# Nanobody substitutions against an Oxalobacteraceae restriction endonuclease

The target was a restriction endonuclease from Oxalobacteraceae, possibly a single domain of it: MSLKKLRQLRRQAFEKQNHLCYYCKLPMWEQDQQQFARGQGVPARLVKYGRCTAEHLVARKDGGRDLPENIVAACLWCNASRHRGRQHCAPDPTAYKTRVSQLVGQGIWHPVIASKLARALT

The starting binder was a nanobody, numbered sequentially along its chain: DVQLQASGGGSVQAGGSLRLSCVASQNISDFPYMGWYRQVPGSQRERVALIFDDDTLYAGSVEGRFTISRDNAKNSIYLQMNNLKPEDSAVYYCRALDLNDYWGQGTQVTVSS

Folding the sequences together gives this model.
């Protein structure tokens, strides 16, 4: 499948998810990172972690295909973190979503949340 | 299953420096979230410094004085603490977080006037 088709699937998921990350439920951006940074109060050096990406629920290396049922919109941080490590399959997407939700609720996990809490605790 | 061994604490006069080390029992590249926390008796642990890939965050009280770093080859993170102040005295803990939450045993830092 072409890069153009994958971007379409990502865009469809992004809209279906109301511009929120599939895992952490934080807002994402597609094109205007400066507007996002200003609107969300995110430091410029961390805005990249909110970029909308195409997330394969079943990773390509595990046989996942570029189909609507396998593509969700996830922020760069959650996507990259789920697929971290060289030798292990990505965590089950449902278990990952549940755990990320718990960690975000505790004010940790996402660099954007951590940056806000670190400054507030001075 | 994952073990974190913190070291490098000690006693130092105000204005001095210390370097803390935390060695993990597995590849630290597997952890998206690592950091240093500290705790004084009677208080909650507070975040001191965090590292996410190439990005770092610091508590306002230590910014400019402390530097967190990572050495993947040695499975270690470090905390270089410069211009130490008495209020930096605490037990320092390293933390690694993936889907599980791992803490080191802590190392005592004591800064005298």
């Amino acid at each position: 499948m072409s890069l153009k088709k994958l971007r379409q699937l990502r865009r469809q998921a992004f809209e279906k998810q109301n511009h929120l990350c599939y895992y952490c439920k934080l807002p994402m951006w597609e094109q205007d990172q400066q507007q996002f940074a200003r609107g969300q109060g995110v430091p410029a050096r961390l805005v990249k972690y909110g970029r909308c990406t195409a997330e394969h629920l079943v990773a390509r290396k595990d046989g996942g295909r570029d189909l609507p049922e396998n593509i969700v919109a996830a922020c760069l941080w959650c996507n990259a973190s789920r697929h971290r490590g060289r030798q292990h399959c990505a965590p089950d997407p449902t278990a990952y979503k549940t755990r990320v939700s718990q960690l975000v609720g505790q004010g940790i996990w996402h660099p954007v949340i951590a940056s806000k809490l670190a400054r507030a605790l001075t | 299953d994952v073990q974190l061994q913190a070291s490098g604490g000690g006693s130092v006069q105000a204005g001095g420096s210390l370097r803390l080390s935390c060695v993990a029992s597995q590849n630290i590249s597997d952890f998206p979230y690592m950091g240093w926390y500290r705790q004084v008796p009677g208080s909650q642990r507070e975040r001191v410094a965090l590292i996410f890939d190439d990005d770092t965050l610091y508590a306002g009280s230590v910014e400019g004085r402390f530097t967190i770093s990572r050495d993947n080859a040695k499975n270690s993170i470090y905390l270089q603490m410069n211009n130490l102040k008495p209020e930096d005295s605490a037990v320092y803990y390293c933390r690694a977080l993936d889907l599980n939450d791992y803490w080191g045993q802590g190392t005592q830092v004591t800064v005298s006037s």

All structures and effects described here came from a structure prediction model, not from experiments, and real binding may differ.

## CDR3 and the CDR2 contacts

The first variant made the substitution L99N in CDR3, where the leucine packed against the target's P91, Y96 and R99 and formed a backbone hydrogen bond to that arginine. Relative to the parent (the best design so far), L99N weakened the predicted association. The asparagine kept the hydrogen bond but lost the packing, probably because a polar amide is a poor partner for proline and tyrosine rings.

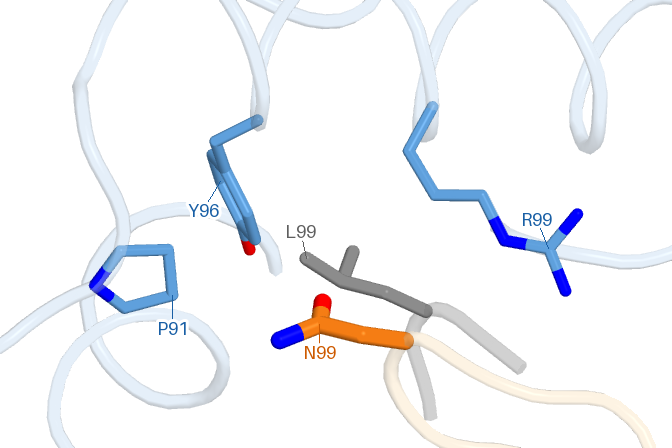
L99N beside the target's P91, Y96 and R99, with the old side chain in gray, the new one in orange and target residues in blue. Each close-up shows one of several predicted models, with close polar atoms joined by dashes; a bond that most other predictions lack is treated as absent in the text.

The next variant paired L99G with Y58L in CDR2, where the tyrosine only grazed the target's A118. Its predicted affinity came out behind the parent's, and the complex could not be modelled with confidence. Glycine leaves no side chain to pack at position 99, a plausible cost, although Y58L may have contributed too.

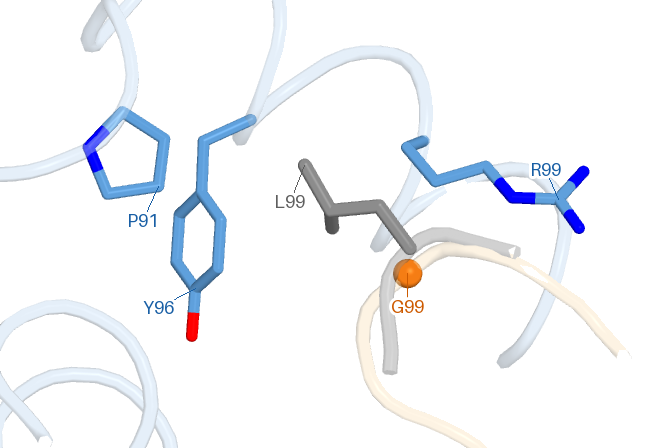
L99G with the target's P91, Y96 and R99.

F52Y and L57I were introduced together in CDR2. The binder's F52 lay against the target's W77 and P111, and its L57 against A114 and S115. Predicted binding was about level with the parent's. The tyrosine additionally reached the target's W109, H110 and A114, and the isoleucine added P111. A longer set of contacts thus brought no evident gain, though opposing effects could have cancelled.

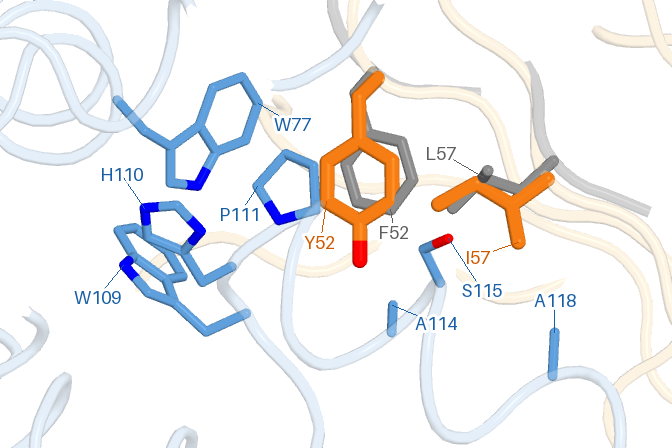
F52Y and L57I among the target's W77, W109, H110, P111, A114 and S115.

Another variant combined Y33L in CDR1, where the tyrosine rested on the target's I108 and W109, with L57R at the contact with A114 and S115. The modelled complex showed severely impaired binding and had no dependable arrangement. A long, positive side chain may fit poorly near the target's R45 and L46, but the two substitutions were not tested separately.

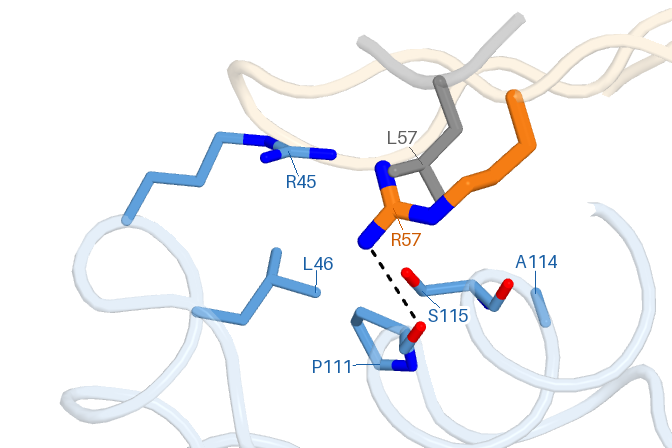
L57R near the target's R45, L46, P111, A114 and S115.

D55Y replaced a CDR2 aspartate that packed on the target's L46 and Y49, formed a salt bridge with K48 and hydrogen-bonded to Y49. Interaction with the target was predicted to be essentially unaffected, so the parent stayed. The tyrosine gave up both polar links and packed on R45 and L46. Elsewhere, the binder's F52 gained contact with A114, while its T56 lost a backbone hydrogen bond to R45. The ring's packing may have made up for the lost polar interactions.

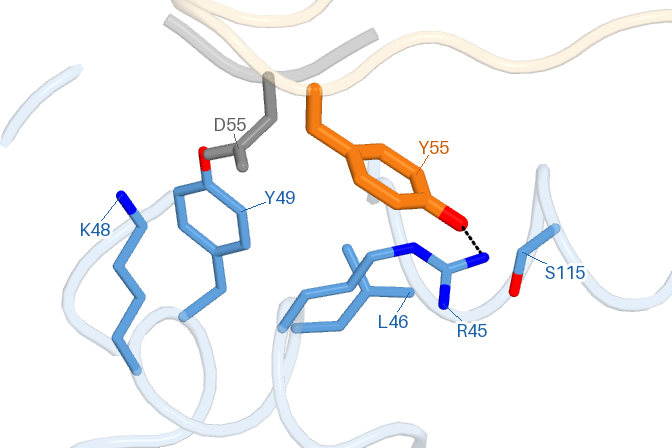
D55Y with the target's R45, L46, K48 and Y49.

F52W enlarged the ring lying on the target's W77 and P111, while L99R, in the same variant, replaced the leucine on P91, Y96 and R99. Predicted recognition of the target was much poorer than the parent's, and the binder's placement was uncertain. Crowding at position 52 and repulsion between the new arginine and the target's R99 were both possible causes.

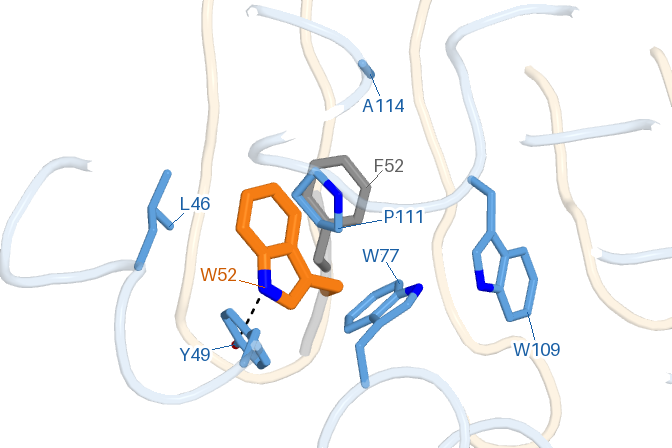
F52W near the target's Y49, W77, W109, P111 and A114.

F52W was then made alone, at the same contact with W77 and P111. It weakened the predicted association relative to the parent, again without a reliable model of the complex. Tryptophan's double ring was probably too bulky here. The loss was smaller than in the double variant, suggesting that L99R had added a penalty of its own.

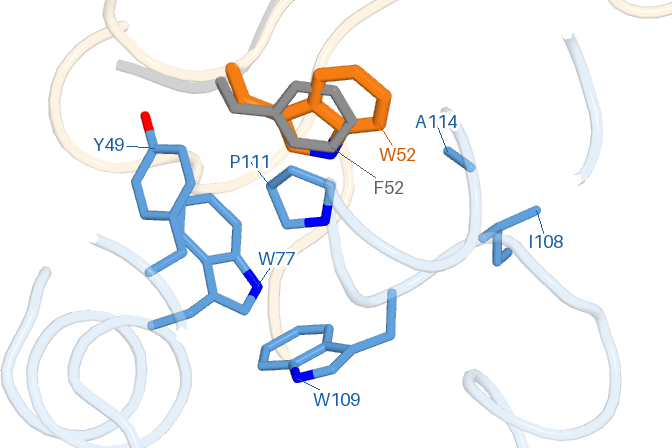
F52W beside the target's W77, I108, W109 and P111.

## The interface rim and the CDR2 aspartate

One variant joined S29R in CDR1 with D98N in CDR3. The serine just brushed the target's R84, and the aspartate made only glancing contact with L103 and W109. The predicted affinity came out ahead, and this variant became the parent. Both new residues remained as peripheral as the old ones, so the contacts did not explain the gain, and neither substitution could be credited alone.

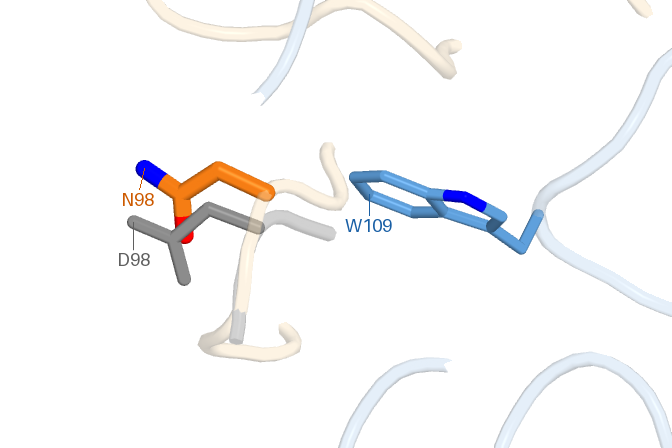
D98N next to the target's W109.

D30R reversed the charge of a CDR1 residue that lightly touched the target's R84 and G85. Predicted binding fell far below that of the new parent, and no trustworthy arrangement emerged. An aspartate near R84 may supply useful attraction without packing closely, whereas an arginine would be repelled.

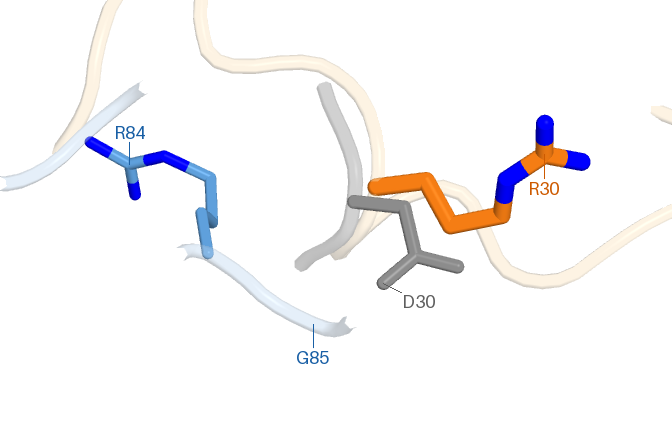
D30R with the target's R84 and G85.

D55S shortened the aspartate that engaged the target's L46, K48 and Y49. The complex showed greatly impaired predicted binding and could not be placed reliably. Tyrosine had been tolerated here in the earlier parent, so the charge alone was unlikely to be the explanation. Serine probably offered neither the salt bridge nor enough surface to compensate for losing it.

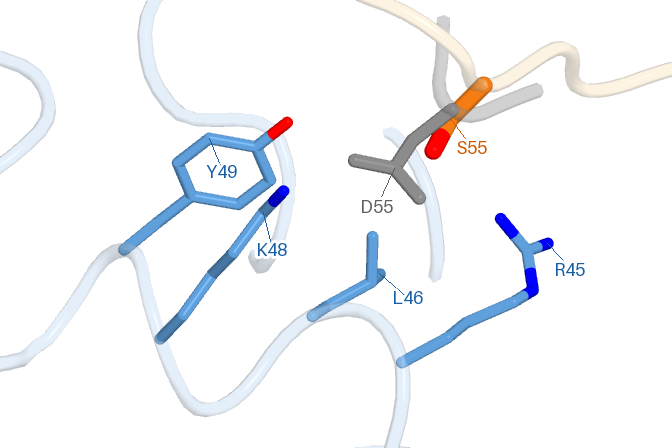
D55S near the target's R45, L46, K48 and Y49.

L50A trimmed a CDR2 leucine that was only just in reach of the target's A114. Interaction was predicted to be disfavoured compared with the parent. The alanine made no consistent target contact, and the binder's L57 lost a contact with the target's L46. The leucine may have helped to hold neighbouring CDR2 side chains in position.

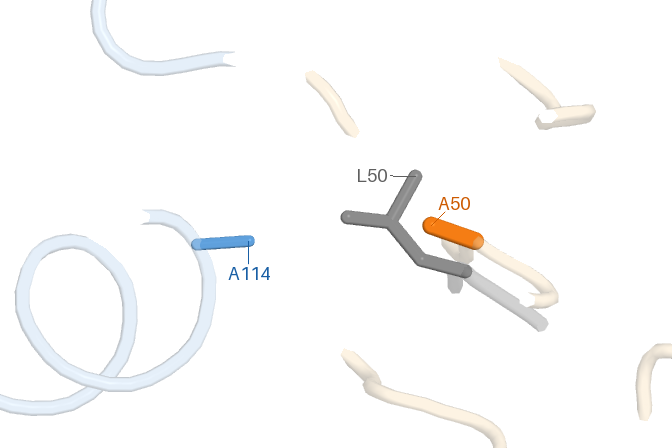
L50A and the target's A114.

D30P and N98I together altered two rim residues, the first near the target's R84 and G85 and the second near L103 and W109. Computed recognition was far poorer than the parent's, with no well-defined complex. Proline removes the negative charge and constrains the backbone, so the result was consistent with a role for the binder's D30, but N98I could also have been responsible.

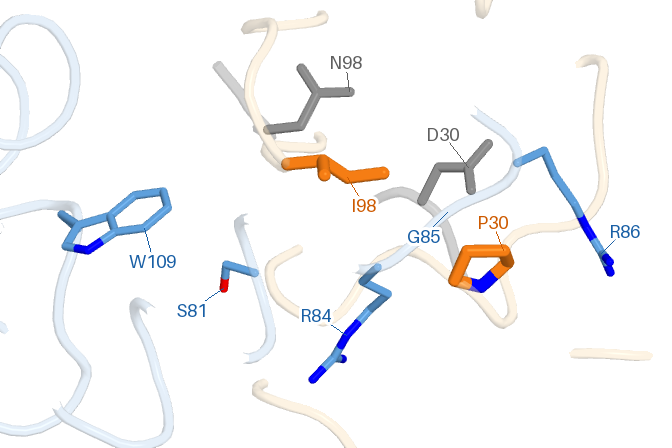
D30P and N98I with the target's S81, R84, G85, R86 and W109.

## The hydrophobic contacts of the three loops

Y33V put a small, branched side chain in place of the CDR1 tyrosine on the target's I108 and W109. It greatly strengthened the predicted association and was carried into the next parent. Valine kept both contacts. The binder's D55 gained a salt bridge with the target's R45, while its L57 lost contact with L46 and its L97 with W109. The compact side chain may have let the binder settle more comfortably on the target. This need not hold for every smaller residue, since leucine here had been tested only with L57R, in a variant that fared badly.

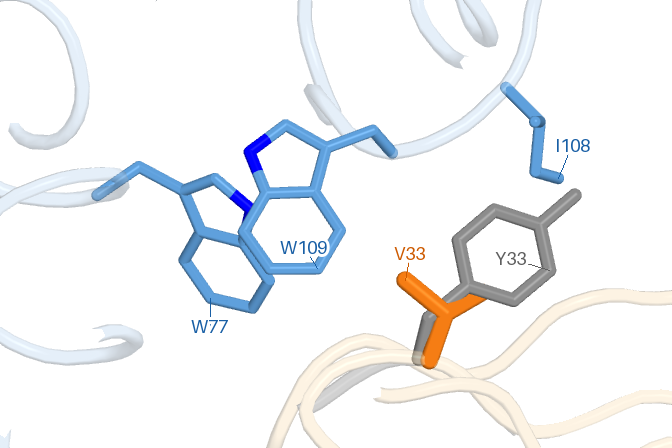
Y33V against the target's W77, I108 and W109.

L57V shortened the CDR2 leucine lying on the target's A114 and S115. Set against the parent, its predicted affinity came out ahead, and the substitution was kept. Valine held the same contacts, the binder's F52 gained the target's H110, and the salt bridge from D55 to R45 disappeared. That bridge was evidently dispensable, and a short hydrophobic side chain probably sat more easily against this stretch of helix.

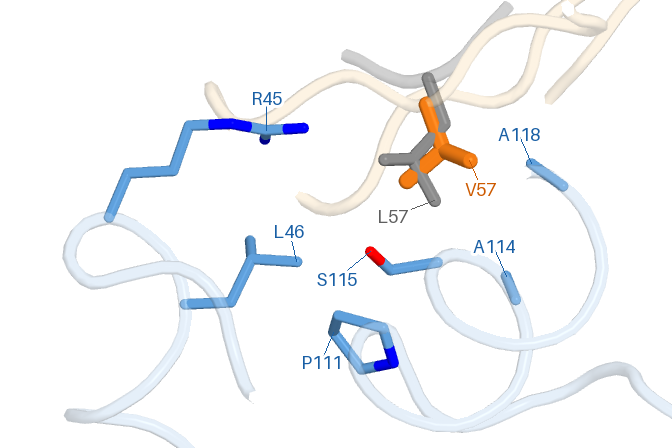
L57V with the target's P111, A114, S115 and A118.

F52Y was next made by itself, in a parent whose phenylalanine packed on the target's W77, H110, P111 and A114. Predicted binding went down. The tyrosine retained those contacts, added I108 and W109, and hydrogen-bonded to the backbone of I108, while the binder's L50 lost its packing on I108. The hydroxyl may have cost more in displaced packing and lost water contacts than its bond repaid. The earlier, neutral result with F52Y had involved a different parent and the accompanying L57I.

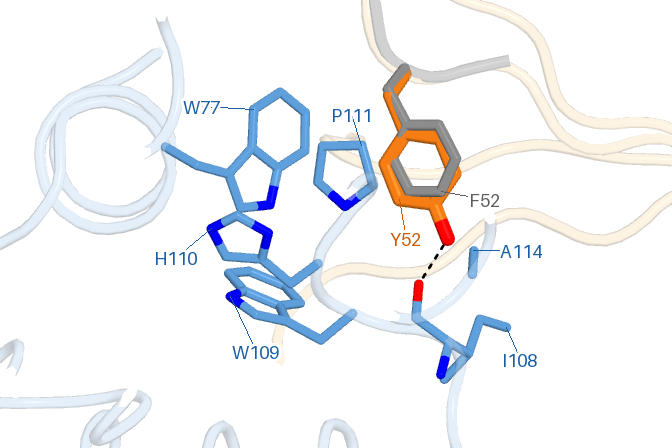
F52Y among the target's W77, I108, W109, H110, P111 and A114.

L99I exchanged the CDR3 leucine on the target's P91, Y96 and R99 for its isomer. The modelled complex showed essentially unchanged binding, and leucine was retained. Isoleucine preserved both the packing and the backbone hydrogen bond. Together with the asparagine result, this suggested that hydrophobic character mattered more here than the exact branching.

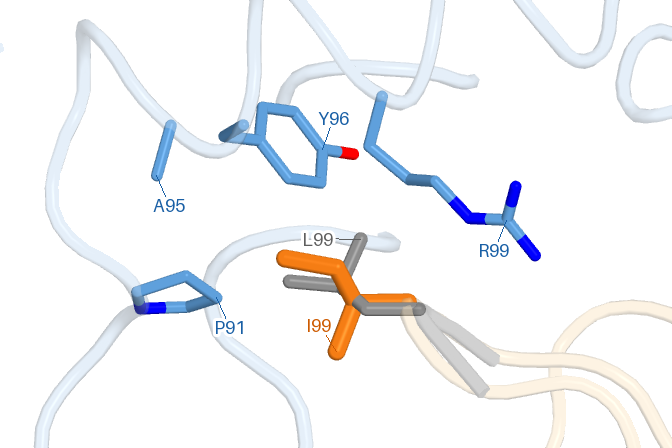
L99I with the target's P91, A95, Y96 and R99.

## The resulting interface

The best design carried S29R, Y33V, L57V and D98N. It had a confidently modelled interface and was predicted to bind far better than the starting nanobody.

Its sequence was: DVQLQASGGGSVQAGGSLRLSCVASQNIRDFPVMGWYRQVPGSQRERVALIFDDDTVYAGSVEGRFTISRDNAKNSIYLQMNNLKPEDSAVYYCRALNLNDYWGQGTQVTVSS

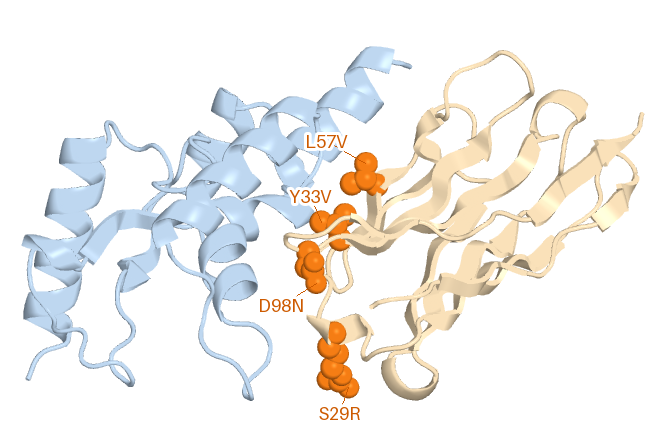
The whole final complex, with the target in pale blue, the binder in pale orange and side chains that differ from the start as orange spheres.

The predictions favoured a hydrophobic centre of modest bulk: the binder's V33 on the target's I108 and W109, F52 on W77, H110, P111 and A114, and V57 on A114 and S115. Leucine was preferred to alanine at binder position 50, and either leucine or isoleucine suited position 99, against the target's P91 and Y96. The binder's P32 and L97 also packed on the target, although neither was varied.

Around that centre, the models placed acidic binder residues opposite basic target residues, with D53 bridging to R84, D55 bridging to K48 and D30 lying near R84. The binder's R47, T56 and L99 added hydrogen bonds involving backbone atoms. R29 and N98 were favoured as a pair, for reasons the contacts left open.

The predictions argued against rings larger than phenylalanine at binder position 52, arginine at 30, alanine at 50, serine at 55 and asparagine at 99. Arginine at 57 or 99 was also suspect, though tested only in combination. Overall, they favoured compact, well-fitting side chains over those that merely touched more of the target.